The binder, a 69-residue minibinder, covers a mixed surface on a NUDIX hydrolase from Meiothermus. The site spans a helix, strands bearing tyrosines and an arginine, and loops that mingle acidic residues with prolines and leucines. Nothing here was measured: both the structures and the outcomes are computed predictions.

Target sequence: MGYFEALRACWGPGPLLMVGAGVLLLDQENRVLLQQRTDSQDWATPGGACELGESLEQTARRELWEETGLEVGELRLFTLLSGPEYYYRYPNGHEVYYVSALFLGRYQGEPLRPQRSETQALAFFSLDTLPPLQGPVNRQALALLYQAWRRGAL

Starting binder sequence: SDEEDKEKYIFFYVKSVADELERAKKKGIKLIKPEKKQYMRVAKNAIKNTKSPETKKLARKMIKIVKEN

Predicted structure:
């Protein structure tokens, strides 16, 4: 049982700070890897909650591997999101305020596979035709990524 | 252009949140205080920052749904 799961079990469904990290993984065409979530049917970056003793980069790498089987080279901190606008109530009623680091990484063509029951599908999307996104962290992270792409900063 | 890209992304964001709110309405879900505050903030910020009548219309619909919840 992971740290956040154990904390939730003791705390109940009410609001918790969820410190986590995820990866904005881009292919050579600057399409971003997203996973479709079984609970909401909306799409999210690979990512999840920190475990005790992890750096945010370690969290991002671990979650990417657990959800997709990928190990990637360099990751660069892209943005850190926090504040009241990052409140989310999951379909099961659990409440969080996200504190989330998003890392930028590059996909080199390795095989992908969903490795967790919460993931229905994995796919790369063009940044100008994104699918419905799960929650405010994914919405803002992808908005910032789109803007960076349009500025030629990727 | 930068202005067109900005309006496209404001619309994308507002549409995504409005659809989420509409799904909650269809399921009869009672919104709690943090959700109401968040939806109202998104809608009011959109009305302030967009030139698009379509985006403003979505944002006003969101406000109505929150107030009627």

The binder's first helix lies along the target's helix from R139 to R150 and the neighbouring loops. A binder loop and the second helix meet the target around Y87 and R89. Each variant is built on the running best and compared with it, beginning with the starting design. All mutations are in the binder.

## Leucine at 35

What happens to binding of the target when the binder carries E35L? It is predicted to deteriorate sharply.

E35, on the binder's second helix, rests against the target's Y87 and R89 and forms a salt bridge with R89. Leucine offers a hydrocarbon surface but no charge, and the variant cannot be placed reliably on the target. Losing the salt bridge is a likely cause.

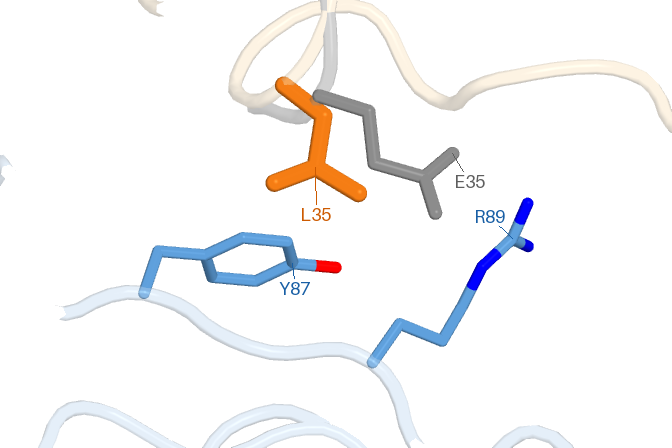
E35L overlaid on the earlier pose, with the old side chain gray, the new one orange and the target's Y87 and R89 blue. Dashes in these pictures mark polar contacts in a single prediction; the discussion ignores those that don't recur across predictions.

## Aspartate at 35

With E35D, does the binder become less sticky toward the target? Yes, it is predicted to be less sticky.

Aspartate keeps the negative charge but is one carbon shorter, so it may struggle to reach the target's R89. Its binding position is uncertain too, though the setback is smaller than with leucine. Both charge and reach seem to matter.

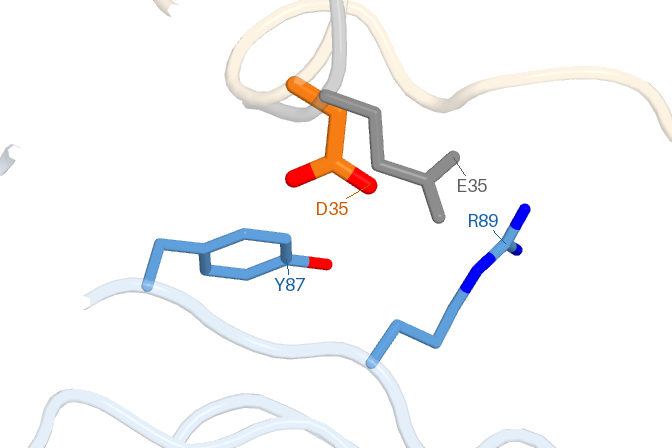
E35D overlaid on the earlier pose, beside the target's Y87 and R89.

## Phenylalanine at 34

Could P34F boost binding to the target? No, the model predicts a large reduction.

The binder's P34, early in the second helix, sits against the target's Y87. Pairing aromatic rings can be favorable, but no dependable complex emerges. Phenylalanine may be too bulky for the space that proline fills.

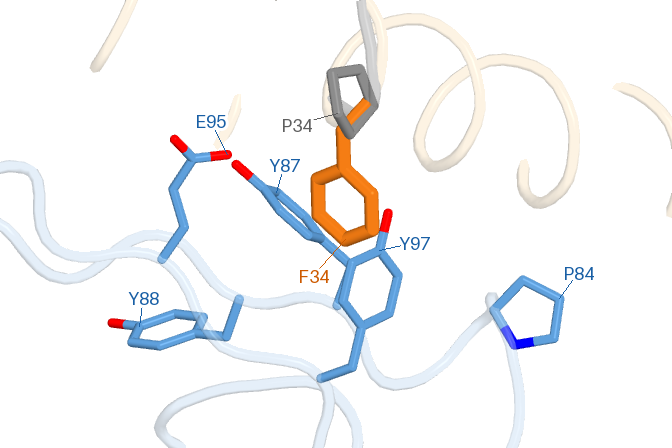
P34F overlaid on the earlier pose, near the target's Y87, Y88 and Y97.

## Positions 9, 23, 34 and 41

Is Y9K/R23K/P34E/R41M expected to enhance or reduce affinity? It is expected to reduce it greatly.

On the first helix, the binder's Y9 lies against the target's A143 and Y146 and hydrogen-bonds to the A143 backbone, while R23 pairs with the target's D42. On the second, P34 touches the target's Y87 and R41 pairs with its E85. The variant puts charges at packing positions, changes one salt-bridging residue and neutralizes another. Its placement is unresolved, and no single mutation can be blamed.

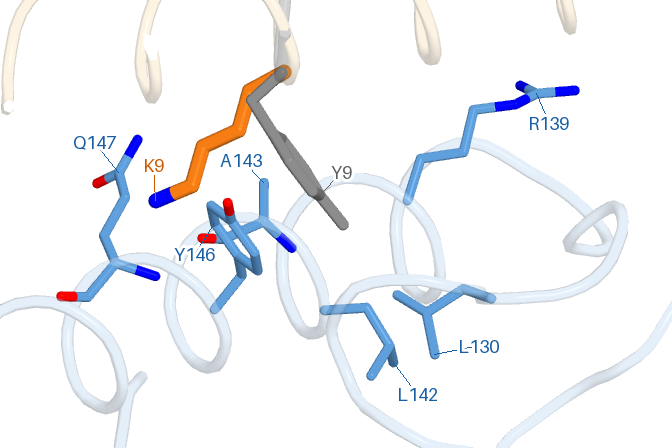
Y9K overlaid on the earlier pose, near the target's A143, Y146 and Q147.

## Histidine at 12

For binding to the target, is F12H an upgrade or a downgrade? It is a predicted downgrade.

F12, on the binder's first helix, nestles against the target's L130 and L133. Histidine is smaller and more polar, so it probably suits these leucines less well. The model is unsure where the variant sits.

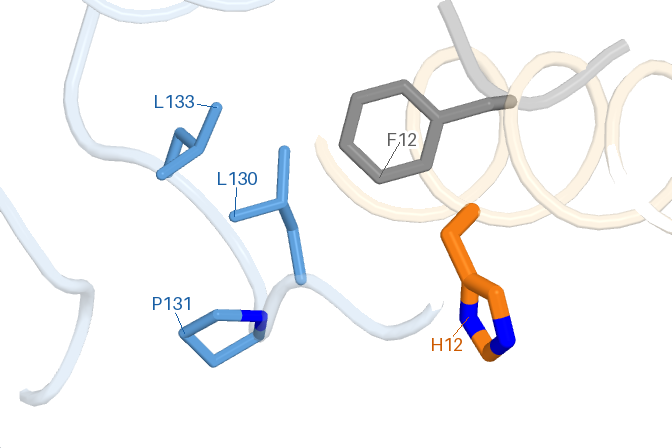
F12H with the target's L130, P131 and L133.

## Arginine at 35

Would swapping the running best for the E35R variant improve binding? No, the prediction is a major setback.

The mutation replaces the acidic partner of the target's R89 with another positive charge. Attraction would plausibly turn into repulsion, although there is no trustworthy structure to confirm it.

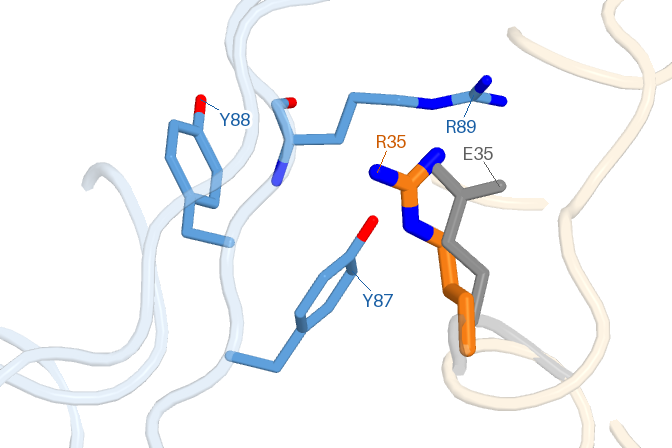
E35R overlaid on the earlier pose, beside the target's Y87, Y88 and R89.

## Glutamine at 35

How does binding respond when the binder carries E35Q? It is predicted to fall steeply.

Glutamine has nearly the shape of glutamate and can form hydrogen bonds, but it is neutral, and the binder again finds no clear position. This is the cleanest sign that the charge opposite the target's R89 matters. Of the replacements tried, only aspartate keeps that charge, and it fares least badly.

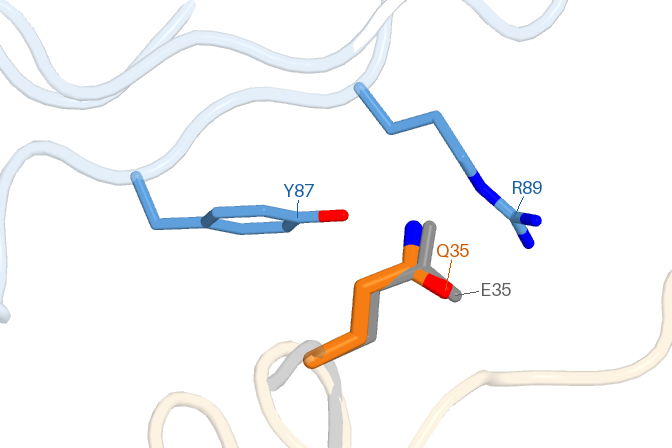
E35Q overlaid on the earlier pose, beside the target's Y87 and R89.

## Positions 20, 23, 34 and 38

Does E20K/R23I/P34S/Q38V make the binder less sticky? Yes, far less sticky in the model.

E20K reverses the charge that pairs with the target's R139, and R23I removes the partner of its D42. Serine offers the target's Y87 less nonpolar surface than proline does. Valine cannot make the side-chain hydrogen bonds that the binder's Q38 forms with the backbone of the target's E85 and Y87. The arrangement of this complex is in doubt, and any of these mutations could contribute.

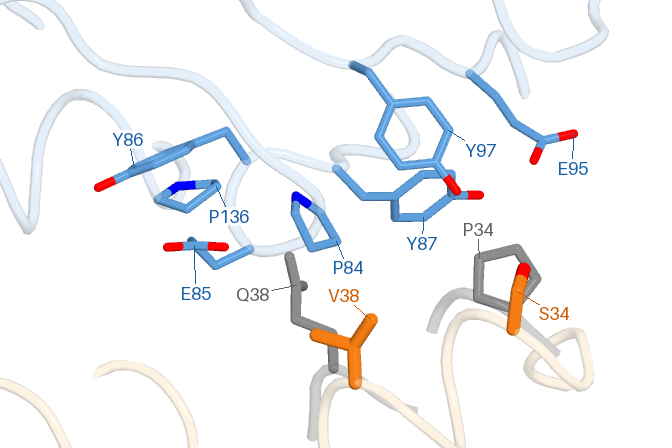
Q38V and P34S overlaid on the earlier pose, near the target's P84, E85 and Y87.

## Isoleucine at 9

Could Y9I strengthen binding? Yes, it is predicted to, and this variant becomes the running best.

Tyrosine lay against the target's A143 and Y146, with a hydrogen bond to the A143 backbone. Isoleucine gives up A143 and fits against Y146 and Q147. Elsewhere, the binder's R41 loses its salt bridge to the target's E85. A compact nonpolar side chain may sit better against this helix, and neither lost polar contact appears essential.

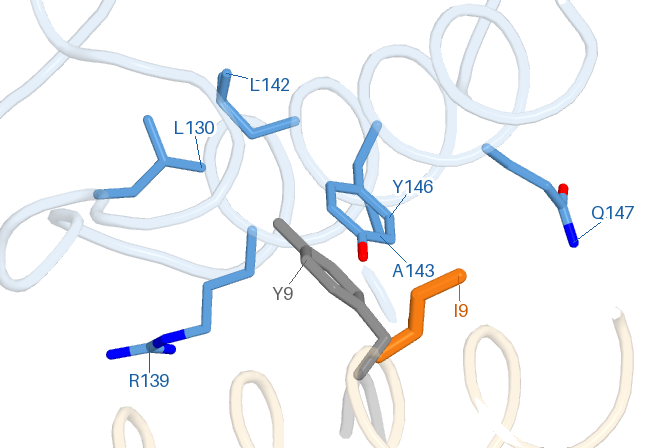
Y9I with the target's A143, Y146 and Q147.

## Valine at 29

Should I29V raise or lower affinity? It is expected to lower it greatly.

I29, in the binder's loop, only grazes the target's R89, yet removing one carbon leaves the complex poorly defined. So faint a contact does not explain the result. Isoleucine may help hold the loop in shape.

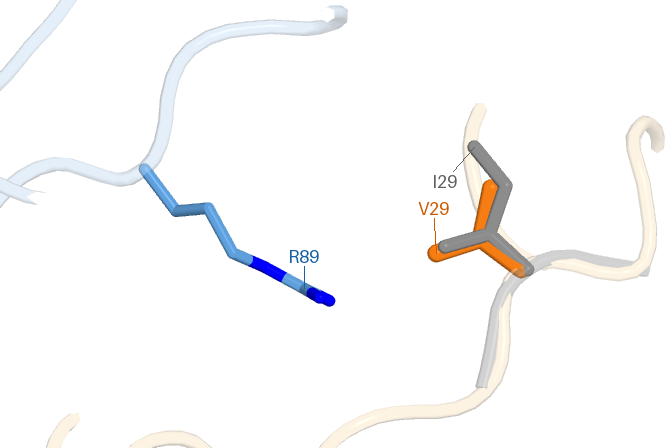
I29V overlaid on the earlier pose, near the target's R89.

## Threonine at 32

Is I32T a step up or a step down for binding? It is predicted to be a large step down.

I32, in the same loop, leans on the target's R89, whose long side chain offers a packing surface as well as a charge. Threonine is smaller and polar and probably covers it poorly. No convincing bound structure results.

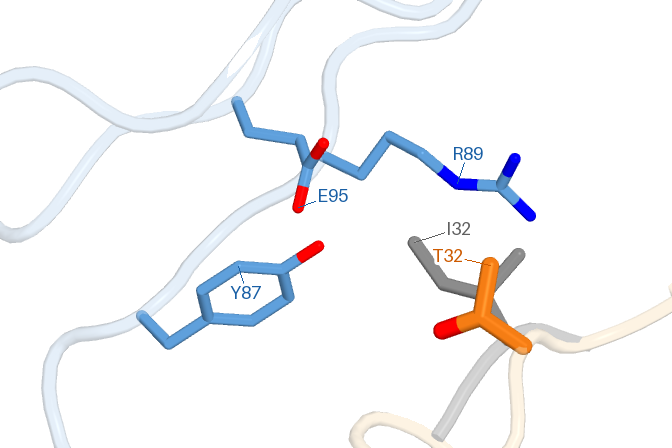
I32T overlaid on the earlier pose, near the target's Y87, R89 and E95.

## Positions 12, 15, 19 and 34

Would replacing the running best with F12Y/K15R/D19F/P34I improve binding? Yes, a large improvement is predicted, and all four mutations are carried forward.

The binder's F12 touched the target's L130 and L133. Y12 packs against D128 and L130 and hydrogen-bonds to the backbone of D128 and T129. Unlike histidine, tyrosine keeps the six-membered ring while adding a polar tip.

K15 and D19, also on the first helix, had no lasting contact with the target. R15 now hydrogen-bonds to the target's L130 backbone and rests on P132, while F19 covers Q41, D42 and P132. I34 lies on the target's Y87, as proline did.

Elsewhere, the binder's D5 and K8 gain contact with the target's Y146, while its S16 and Q38 lose their hydrogen bonds to R139 and to the E85 and Y87 backbone, respectively. Broader coverage of the target's loops plausibly explains the gain, but this variant cannot assign credit to any one mutation.

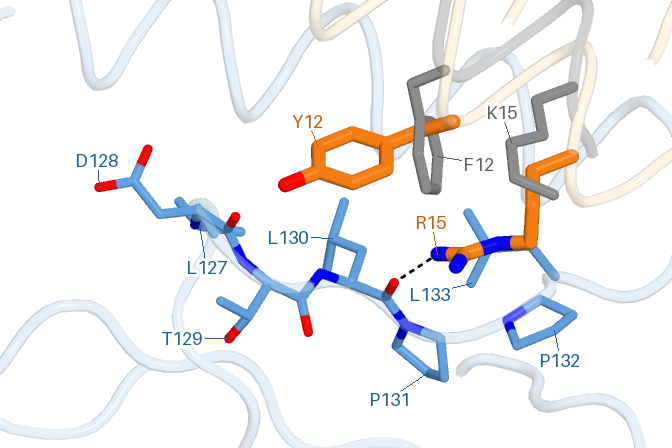
F12Y and K15R with the target's D128, T129, L130 and P132.

## Tryptophan at 23

What does R23W do to binding? Predicted binding improves, and this variant becomes the running best.

R23, on the binder's first helix, formed a salt bridge with the target's D42, touched S40 and hydrogen-bonded to the S40 backbone. Tryptophan spreads across D39, S40 and P91 and hydrogen-bonds to the D39 backbone. The binder's Y12 also gains a hydrogen bond to the target's L130 backbone. A broad ring with its own hydrogen-bond donor seems to more than repay the lost salt bridge.

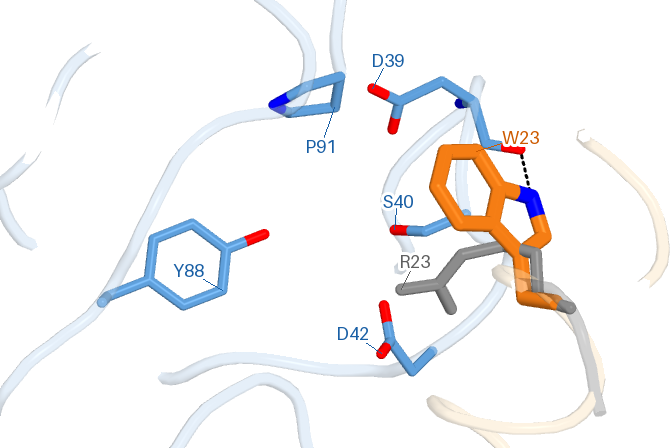
R23W with the target's D39, S40, D42 and P91.

## Leucine at 5

With D5L, does the binder lose stickiness? No, it is predicted to be about equally sticky, so D5 stays.

D5, near the start of the first helix, touches the target's Y146 and forms a salt bridge with R150. Leucine packs against both and adds Q147, which the binder's I9 stops touching. The binder's E4 takes over the salt bridge, which may be why the change evens out.

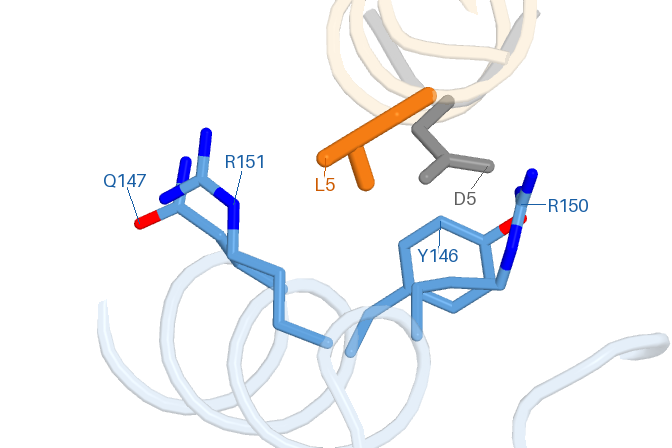
D5L with the target's Y146, Q147 and R150.

## Aspartate at 16

Could S16D boost binding? No, predicted binding stays about level, and S16 is kept.

S16, midway along the first helix, tucks against the target's P132, L133 and R139 and hydrogen-bonds to the L133 backbone. Aspartate preserves these contacts without adding a salt bridge to R139. The binder's R15 gains a hydrogen bond to the target's P131 backbone, while Y12 loses contact with Y146. Either small polar residue appears to fit.

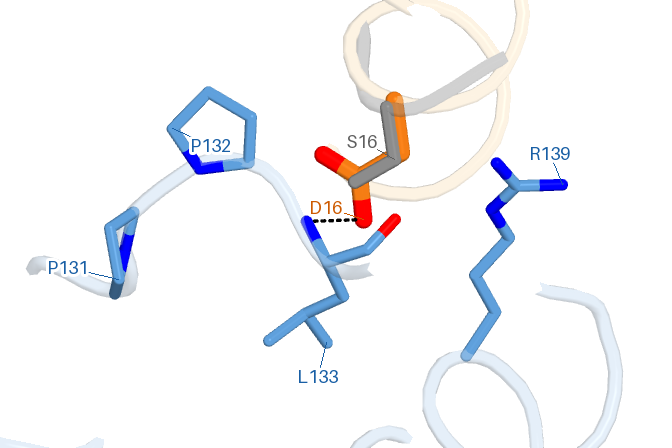
S16D with the target's P132, L133 and R139.

## Lysine at 16

Is S16K expected to help or hurt affinity? It is expected to hurt it badly.

Lysine brings a long, positive side chain to a spot that accepts serine or aspartate, and the model cannot settle on a complex. Crowding against the target's P132 and L133, repulsion from R139, or both could be responsible.

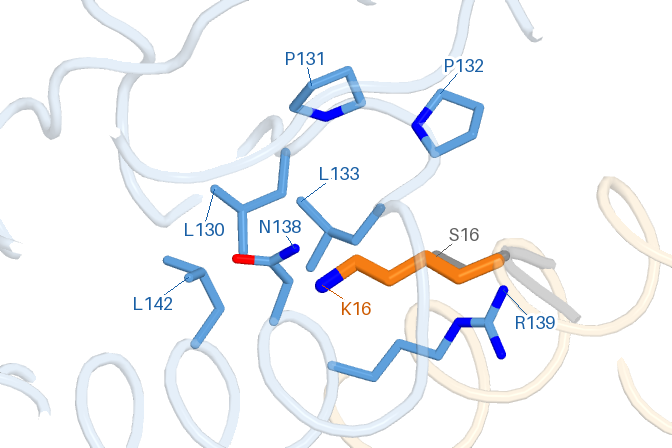
S16K overlaid on the earlier pose, near the target's P132, L133 and R139.

## Histidine at 8

Is K8H an upgrade or a downgrade for binding? Neither: it is a predicted sideways move, and K8 remains.

K8, on the first helix, lies against the target's D128 and Y146 and hydrogen-bonds to the D128 backbone. Histidine keeps the packing but loses that bond. The binder's Y12 gives up hydrogen bonds to the target's L127, T129 and L130 backbone and gains packing on T129, while D5 gains a hydrogen bond to Y146. The interface seems able to absorb this rearrangement.

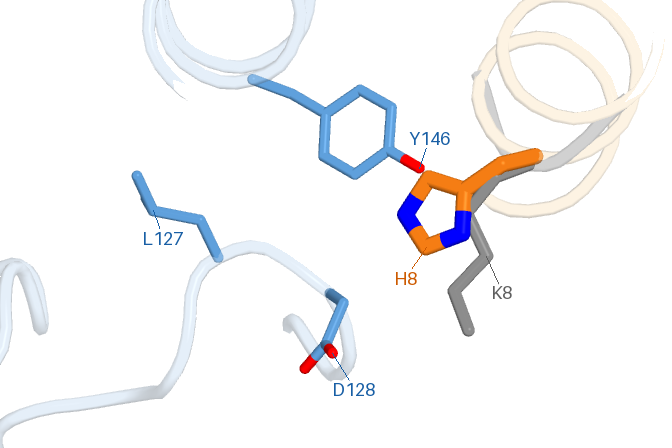
K8H with the target's L127, D128 and Y146.

## Aspartate at 19

Would trading the running best for the F19D variant improve binding? No, a setback is predicted, and F19 stays.

This mutation restores the starting residue. Phenylalanine covered the target's Q41, D42 and P132, whereas aspartate keeps only P132 and puts a negative charge close to D42. The binder's Y12 also loses contact with the target's Y146 and hydrogen bonds to the L127 and L130 backbone. The reversal suggests that F19 contributes in its own right, through packing, avoiding repulsion, or both.

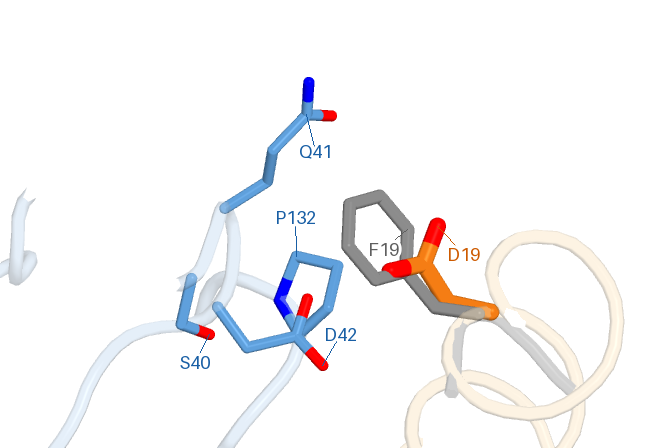
F19D with the target's Q41, D42 and P132.

## The overall best

The best design carries Y9I/F12Y/K15R/D19F/R23W/P34I. It is predicted to bind far better than the starting design, and its interface is modelled with confidence.

Final binder sequence: SDEEDKEKIIFYYVRSVAFELEWAKKKGIKLIKIEKKQYMRVAKNAIKNTKSPETKKLARKMIKIVKEN

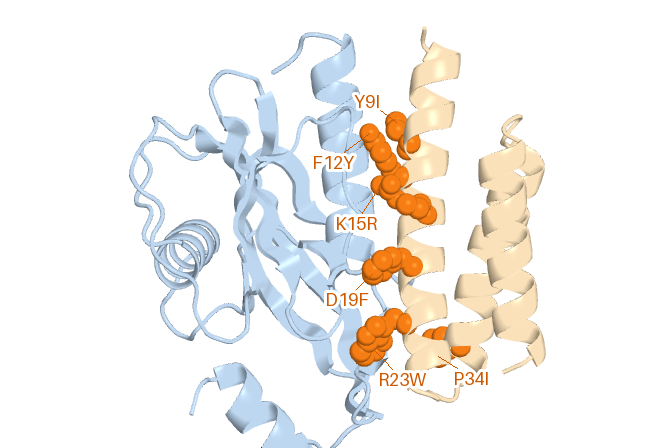
The whole final complex, with the target pale blue, the binder pale orange and side chains that differ from the start as orange spheres.

## What this target wants

Around the target's R89, the predictions favor glutamate at binder position 35 and isoleucines at 29 and 32. A neutral, positive or shorter residue at 35 lowers predicted binding, as does trimming either isoleucine. Against the target's Y87, position 34 accommodates proline or, alongside other mutations, isoleucine; phenylalanine is best avoided.

Along the first helix, the predictions favor compact, nonpolar isoleucine at 9 against the target's Y146 and Q147, and aromatic rings at 19 and 23 over the region of D39 to D42, P91 and P132. Aspartate at 19 is disfavored. Y12 and R15 engage the backbone of the target's L127 to L130 loop, though their individual benefits are untested, and histidine at 12 fares worse than phenylalanine.

Near the target's R139, the best design keeps Y13 and V17 for packing and E20 for a salt bridge, none of them varied alone. Positions 5 and 8 tolerate the replacements tried. At 16, the predictions favor a small polar side chain, serine or aspartate, and argue strongly against lysine.